Engineer: The target is a PTS EIIB type-4 domain-containing protein from unclassified Elusimicrobiota.

Target sequence: MPIILARIDDRLVHGQVVEGWLRVINAGFIVVVNDAVAGDEMQSALYSISIPPGIKIECLTVRDAVKKFTCGYFEKEKVLVLFSNPSDVLELIKGGARLDSVNVGGLHFSEGKQQIGKGLSVDEQDVTALQEIAKAGVELEGRVLPMDERLNVIELIAKHYKKEN

Starting minibinder: QEHVEEKIRRLLELFRKAARSSPKALERFFEYVERMLESWGISPEYREMVREALETYRKNRNVDSAFRALKEVLEKFFRELRRREERRRRQ

Backbone model:
């Protein structure tokens, strides 16, 4: 399986944090799955400049990521895949890509979101997507850095998220 | 060394592309650089220098002075990043 870490971080390529993960996993390829980034040449170029030398990077739409992960394009690679939100992860899974676990690394607070843990704020769309990911048999673990305590994200939602209605 | 110079060259090429496009594109480029520097967590000084350069550019719209300010920040930042990597290797 080419994906050795799947991470949700709404800042995507976040220099020191991504570098910290790269020190503990043996990834040779970073794939950023985000429609806005894939269409933004400036942002894509800046990500390419900011990663360590010798690491390959591609920024893909969700649709192109589904195609490439299911057709064997990354078959011989060790991939760190980055998403900015849970809905895109769910779309990749529904498209046929296999994931055992997703690291929920950062979902920052903004209006309309509820904090469920340190660095983890979610709205109803996020919660729905995360619950669907878990229902598909995918572990959802919360850590910012590799050495942090692995938090159970579904338990954090159940404990701290208040549904509106 | 060689790697640092290439990164700076690529960033300055992106600066010029943004500057030729529009003042808003250049402001957006400064914001992207600010976030890139912040994400490394080396020192808040570099982020603040980029922010100051952006604020000055917003007021005077002087592309040449914005270029020189950004170039200075990037040179200092990547040299510090290299020094940290060299210290890490010795240990």
């Amino acid at each position: 399986m080419p994906i050795i870490l799947a991470r949700i971080d709404d800042r995507l390529v976040h220099g020191q944090v991504v570098e910290g993960w790269l020190r503990v996993i043996n990834a040779g390829f970073i794939v950023v799955v985000n429609d806005a980034v894939a269409g933004d040449e400036m942002q894509s170029a800046l990500y390419s400049i900011s990663i360590p030398p010798g690491i390959k990077i591609e920024c893909l739409t969700v649709r192109d990521a589904v195609k490439k992960f299911t057709c064997g394009y990354f078959e011989k690679e060790k991939v760190l895949v980055l998403f900015s939100n849970p809905s895109d992860v769910l779309e990749l899974i529904k498209g046929g890509a296999r994931l055992d676990s997703v690291n929920v690394g950062g979902l920052h607070f903004s209006e309309g979101k509820q904090q469920i843990g340190k660095g983890l704020s979610v709205d109803e769309q996020d919660v729905t997507a995360l619950q669907e990911i878990a229902k598909a048999g995918v572990e959802l673990e919360g850590r910012v850095l590799p050495m942090d305590e692995r938090l159970n994200v579904i338990e954090l939602i159940a404990k701290h998220y208040k549904k509106e209605n | 060394q060689e790697h640092v110079e290439e990164k700076i060259r690529r960033l300055l090429e992106l600066f010029r592309k943004a500057a030729r496009s529009s003042p808003k594109a250049l402001e957006r480029f400064f914001e992207y650089v600010e976030r890139m520097l912040e994400s490394w967590g080396i020192s808040p000084e570099y982020r603040e220098m980029v922010r100051e350069a952006l604020e000055t550019y917003r007021k005077n719209r002087n592309v040449d002075s914005a270029f020189r300010a950004l170039k200075e920040v990037l040179e200092k930042f990547f040299r510090e990043l290299r020094r940290r990597e060299e210290r890490r290797r010795r240990q």

Analyst: Every structure and outcome here is predicted, and none is measured.

Engineer: Would Y32W with V33I, in the binder's second helix, be worth keeping?

Analyst: No, predicted binding declines sharply. Y32 hydrogen-bonds to target D40 and packs against M42, Q43 and L46, while V33 grazes L46. The variant cannot be placed reliably. Losing the hydroxyl or adding bulk could be responsible, but the mutations aren't tested separately.

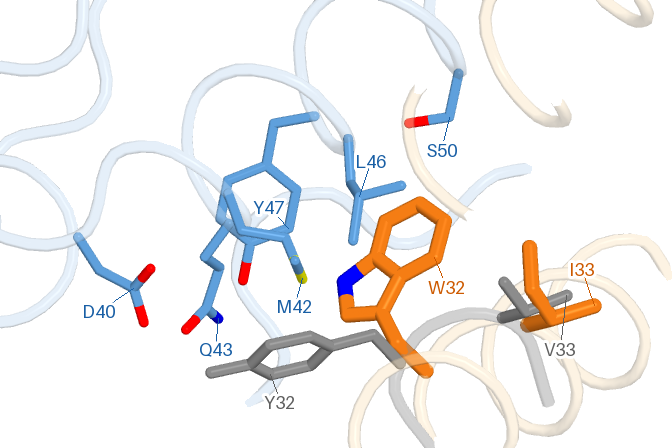
Y32W and V33I near target D40, M42, Q43 and L46, with old side chains gray, new ones orange and target residues blue. These views use one predicted model apiece and draw its polar contacts as dashes; some don't hold up in repeat predictions, and the text doesn't count them.

Engineer: Is F29W, in the same helix, a neutral change?

Analyst: No, it's predicted to be detrimental. F29 rests against target M42, whereas tryptophan only brushes M42 and L46. The larger ring probably fits this hydrophobic patch less well.

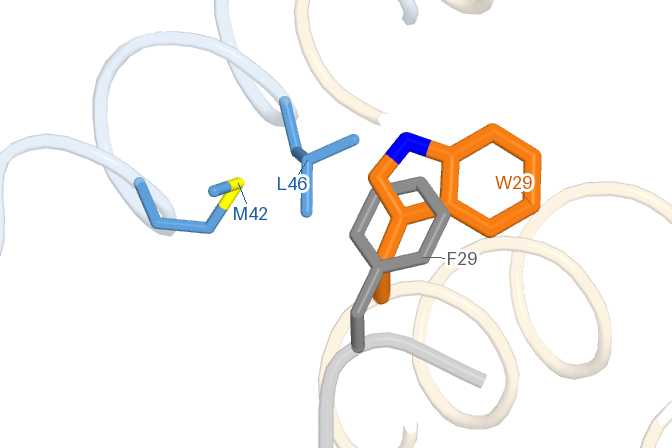
F29W beside target M42 and L46.

Engineer: Does R88H, in the fourth helix, undermine what the parent does well?

Analyst: No, it keeps pace in the prediction. Histidine removes a positive charge near target R23 and makes only faint contact, so that repulsion seems to cost little.

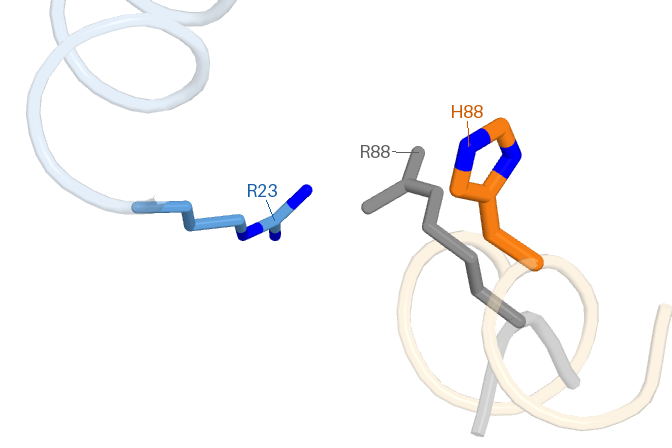
R88H near target R23, with the old binder laid onto the new pose.

Engineer: Does K17Y with S39L enhance binding?

Analyst: No, it greatly reduces predicted binding, and no dependable pose emerges. In the parent, first-helix K17 forms a salt bridge with target E41, while S39 touches H14 and hydrogen-bonds to the backbone of G15 and Q16. Tyrosine lacks the charge and leucine the hydroxyl; either loss might matter.

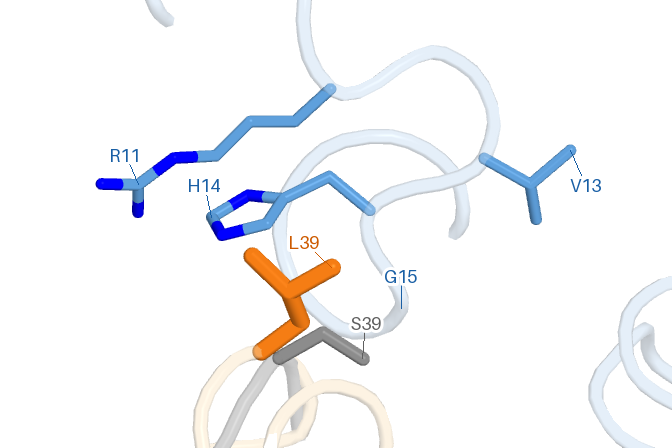
S39L near target R11, V13, H14 and G15, with the variant laid onto the parent's pose.

Engineer: Does K7R with W40F help or hurt?

Analyst: It helps predicted binding, and this becomes the parent. In the first helix, R7 keeps the lysine's packing and backbone hydrogen bond with target I49. In the second, F40 lies against G15 and S50, as tryptophan does. These unchanged contacts don't explain the gain or say which mutation supplies it.

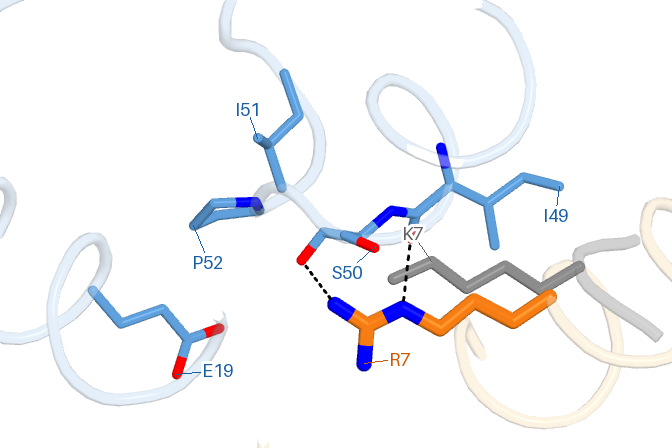
K7R near target I49, S50, I51 and P52.

Engineer: How does F30M fare against the parent?

Analyst: It's predicted to fare worse. Neither side chain has a lasting target contact, although binder F40 newly reaches target V18. The interface doesn't explain the loss; perhaps F30 supports the binder's own fold.

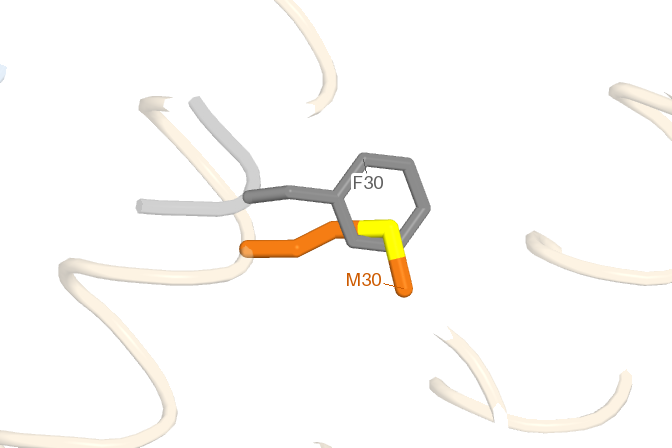
F30M, with no target residue close enough to draw.

Engineer: Would R10A with L14I, both in the first helix, be worth adopting?

Analyst: No, computed binding declines. Alanine still touches target I49 but loses the arginine's hydrogen bond to S48. L14 covers target M42, A45 and L46, while isoleucine reaches only A45. Either loss could outweigh a new salt bridge from binder R28 to target D40.

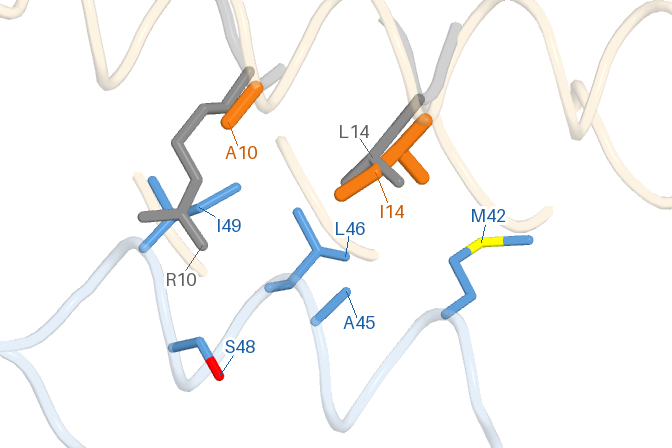
R10A and L14I near target M42, A45, L46, S48 and I49.

Engineer: Is H3D with R88E neutral?

Analyst: Yes, predicted to be neutral, so the parent stays. Position 3, in a loop, touches target P53 either way. E88 turns repulsion from target R23 into a salt bridge, and binder R84 pairs with target E19. Such exposed pairs may earn little because water competes for the charges.

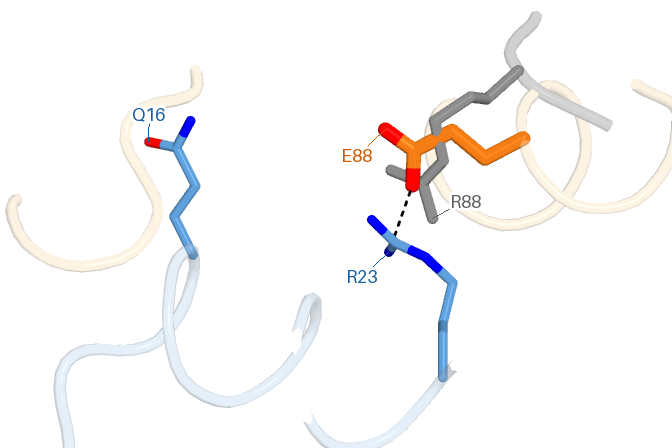
R88E near target Q16 and R23.

Engineer: Does L11I, in the first helix, undermine the parent?

Analyst: No, modelled binding keeps pace, and the parent stays. Both side chains pack against target I49, though binder F40 loses touch with G15. This similarly sized hydrophobic residue seems an adequate substitute.

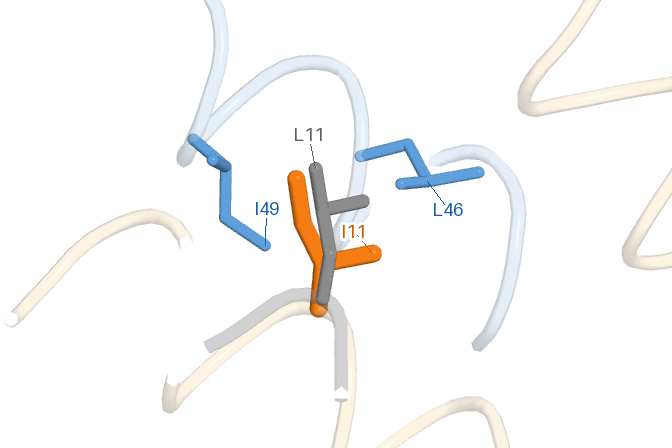
L11I beside target L46 and I49.

Engineer: Does S39Y with E85S enhance binding?

Analyst: No, it reduces predicted binding. Tyrosine packs against target R11 and H14 but gives up the serine's hydrogen bond to G15, and binder F40 also loses G15. S85 removes a negative charge near target E19. Bulk at 39 may hinder a close approach, though it isn't tested alone.

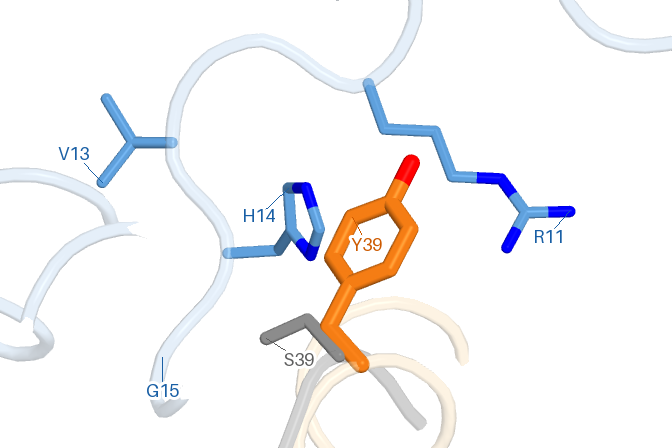
S39Y near target R11, V13, H14 and G15.

Engineer: Does R10A with V33G help or hurt?

Analyst: It hurts predicted binding badly. The hydrogen bond to target S48 disappears again, as does V33's light touch on L46, and new contacts with D40, Y47 and V18 don't compensate. Glycine within a helix is often destabilizing, which may deepen the loss.

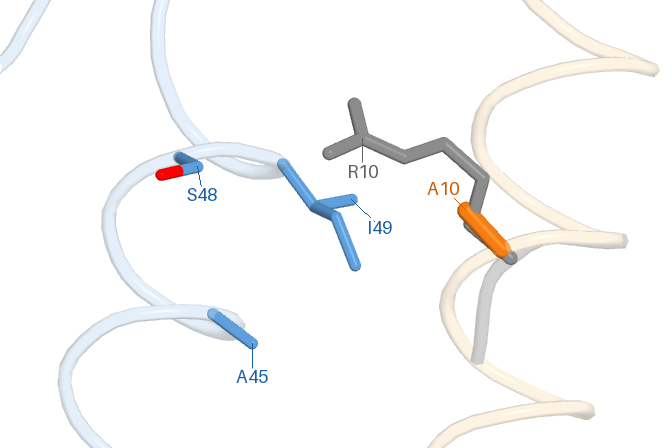
R10A near target A45, S48 and I49.

Engineer: How does F29L compare with the parent?

Analyst: It fares worse in the model. Leucine leaves target M42 and just skims L46, and binder R7 loses its hydrogen bond to I49. With tryptophan also worse, phenylalanine's size and shape appear to suit this spot.

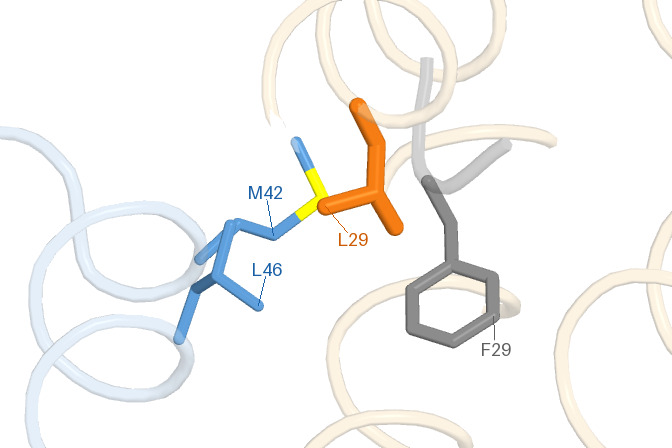
F29L beside target M42 and L46.

Engineer: Would R10A with S39G be worth keeping?

Analyst: No, expected binding declines. A10 cannot hydrogen-bond to target S48, and G39 trades the serine's packing and hydrogen bond for faint contact with H14, G15 and Q16. R10A recurs in losing variants, which makes it a suspect, but it's never isolated.

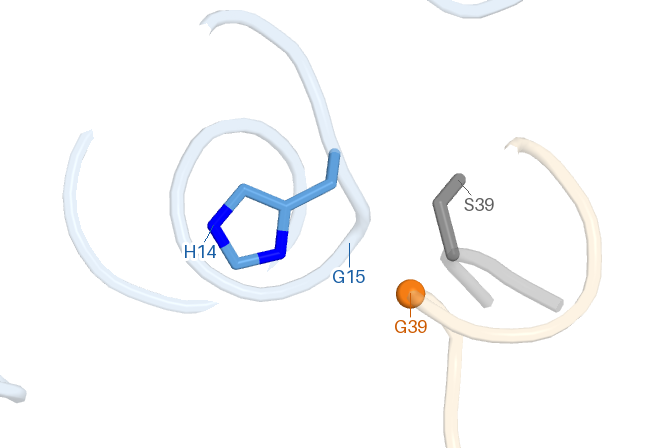
S39G near target H14 and G15.

Engineer: Is A18E, in the first helix, neutral?

Analyst: No, it's predicted to be beneficial and is carried forward. Alanine scarcely reaches target M42, whereas glutamate packs against it, probably through its methylene groups. The pose also shifts: binder R7 moves its backbone hydrogen bond from target I49 to S48, R10 lets go of S48, and I8 meets I49. The gain may come from this whole rearrangement.

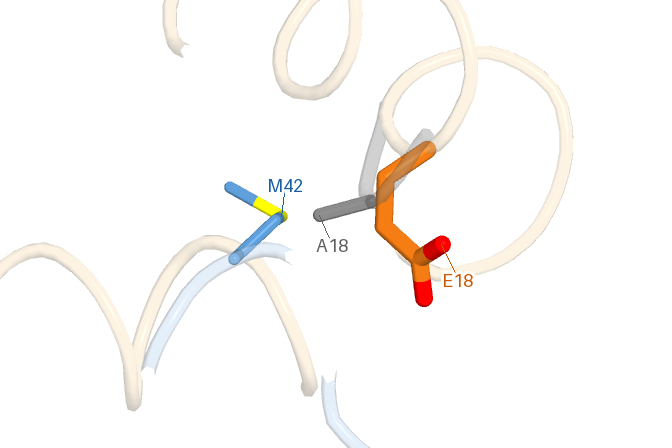
A18E beside target M42, with the old binder laid onto the new pose.

Engineer: Does L11F with R82G undermine that parent?

Analyst: Yes, severely, by prediction. L11 touches target M42, A45 and I49; phenylalanine swaps M42 for L46, while binder L26 loses M42 and F77 loses S50. Position 82 has no stable target contact either way. The ring may push the surfaces apart, or glycine may weaken the fourth helix.

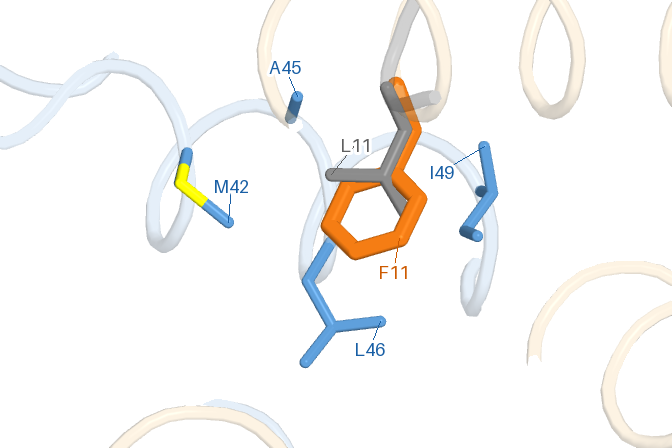
L11F near target M42, A45, L46 and I49.

Engineer: Does F15V, in the first helix, enhance binding?

Analyst: Yes, it enhances predicted binding and joins the parent. Valine still packs against target M42, binder L11 moves from M42 to L46, and R7 regains I49. The smaller side chain may let the helix settle better, even though binder E18 now lies near the like charge of target E41.

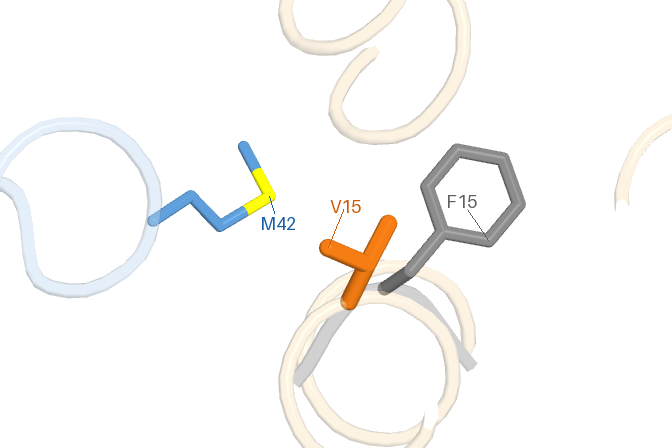
F15V beside target M42.

Engineer: Does L11V with R88K help or hurt?

Analyst: Neither, in the prediction, so it's set aside. Valine keeps target A45 and I49 but loses L46, which binder V33 picks up. K88 only grazes target E19 and R23, where arginine packs against R23. The changes seem to redistribute contacts without a net gain.

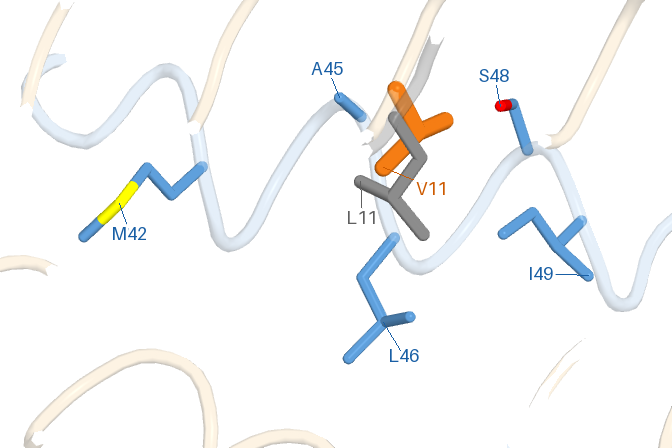
L11V near target M42, A45, L46, S48 and I49.

Engineer: How does L14I with S39G fare?

Analyst: It's predicted to fare better and becomes the parent. L14 now touches only target E41, and isoleucine adds M42. G39 gives up packing on target H14 but forms a backbone-to-backbone hydrogen bond with G15. Each mutation appears earlier in a losing variant with R10A, so retaining R10 or the shifted pose may make the difference. Neither can be credited alone.

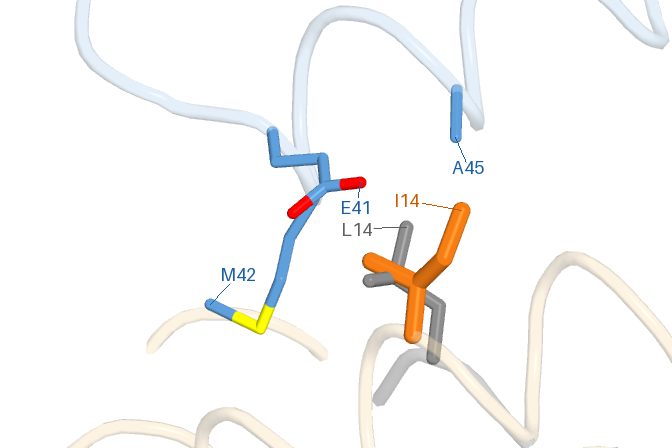
L14I near target E41, M42 and A45.

Engineer: Which design is best overall?

Analyst: That one, carrying K7R, L14I, F15V, A18E, S39G and W40F. It's predicted to bind far better than the start, with a confidently modelled interface.

Final sequence: QEHVEERIRRLLEIVRKEARSSPKALERFFEYVERMLEGFGISPEYREMVREALETYRKNRNVDSAFRALKEVLEKFFRELRRREERRRRQ

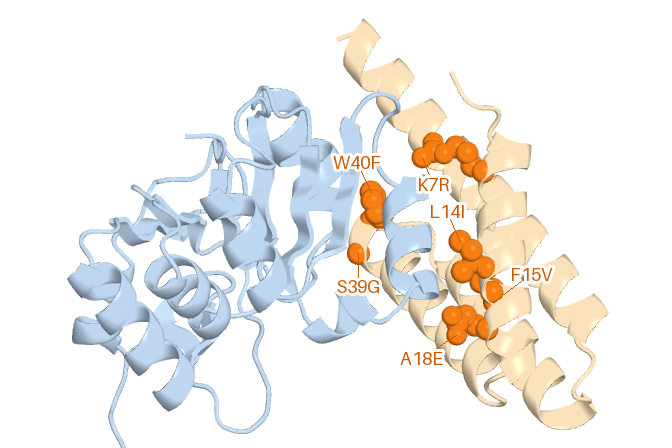
The final complex, with the target pale blue, the binder pale orange and the changed side chains as orange spheres.

Engineer: What does this target want from a binder?

Analyst: The predictions favor close hydrophobic packing along the target's helix from E41 to S50. Binder I14, V15, F29 and the stem of E18 surround target M42, with valine preferred to phenylalanine at 15 and phenylalanine to leucine or tryptophan at 29. An aliphatic residue at binder 11 covers target A45 and I49, and M36 covers L46, Y47 and S50.

Around that core, the favored design hydrogen-bonds through R7 to the backbone of target S48 and through Y32 to D40. Its G39 meets the backbone of target G15, while F40 packs against H14, G15, V18 and S50.

The predictions argue for keeping binder F30 and, less certainly because the mutations come in pairs, R10, Y32 and V33. With the same caution, they disfavor bulky residues at 11 and 39 and glycine at 33 or 82. Adjusting the charge at binder 88, opposite target R23, brings little predicted benefit.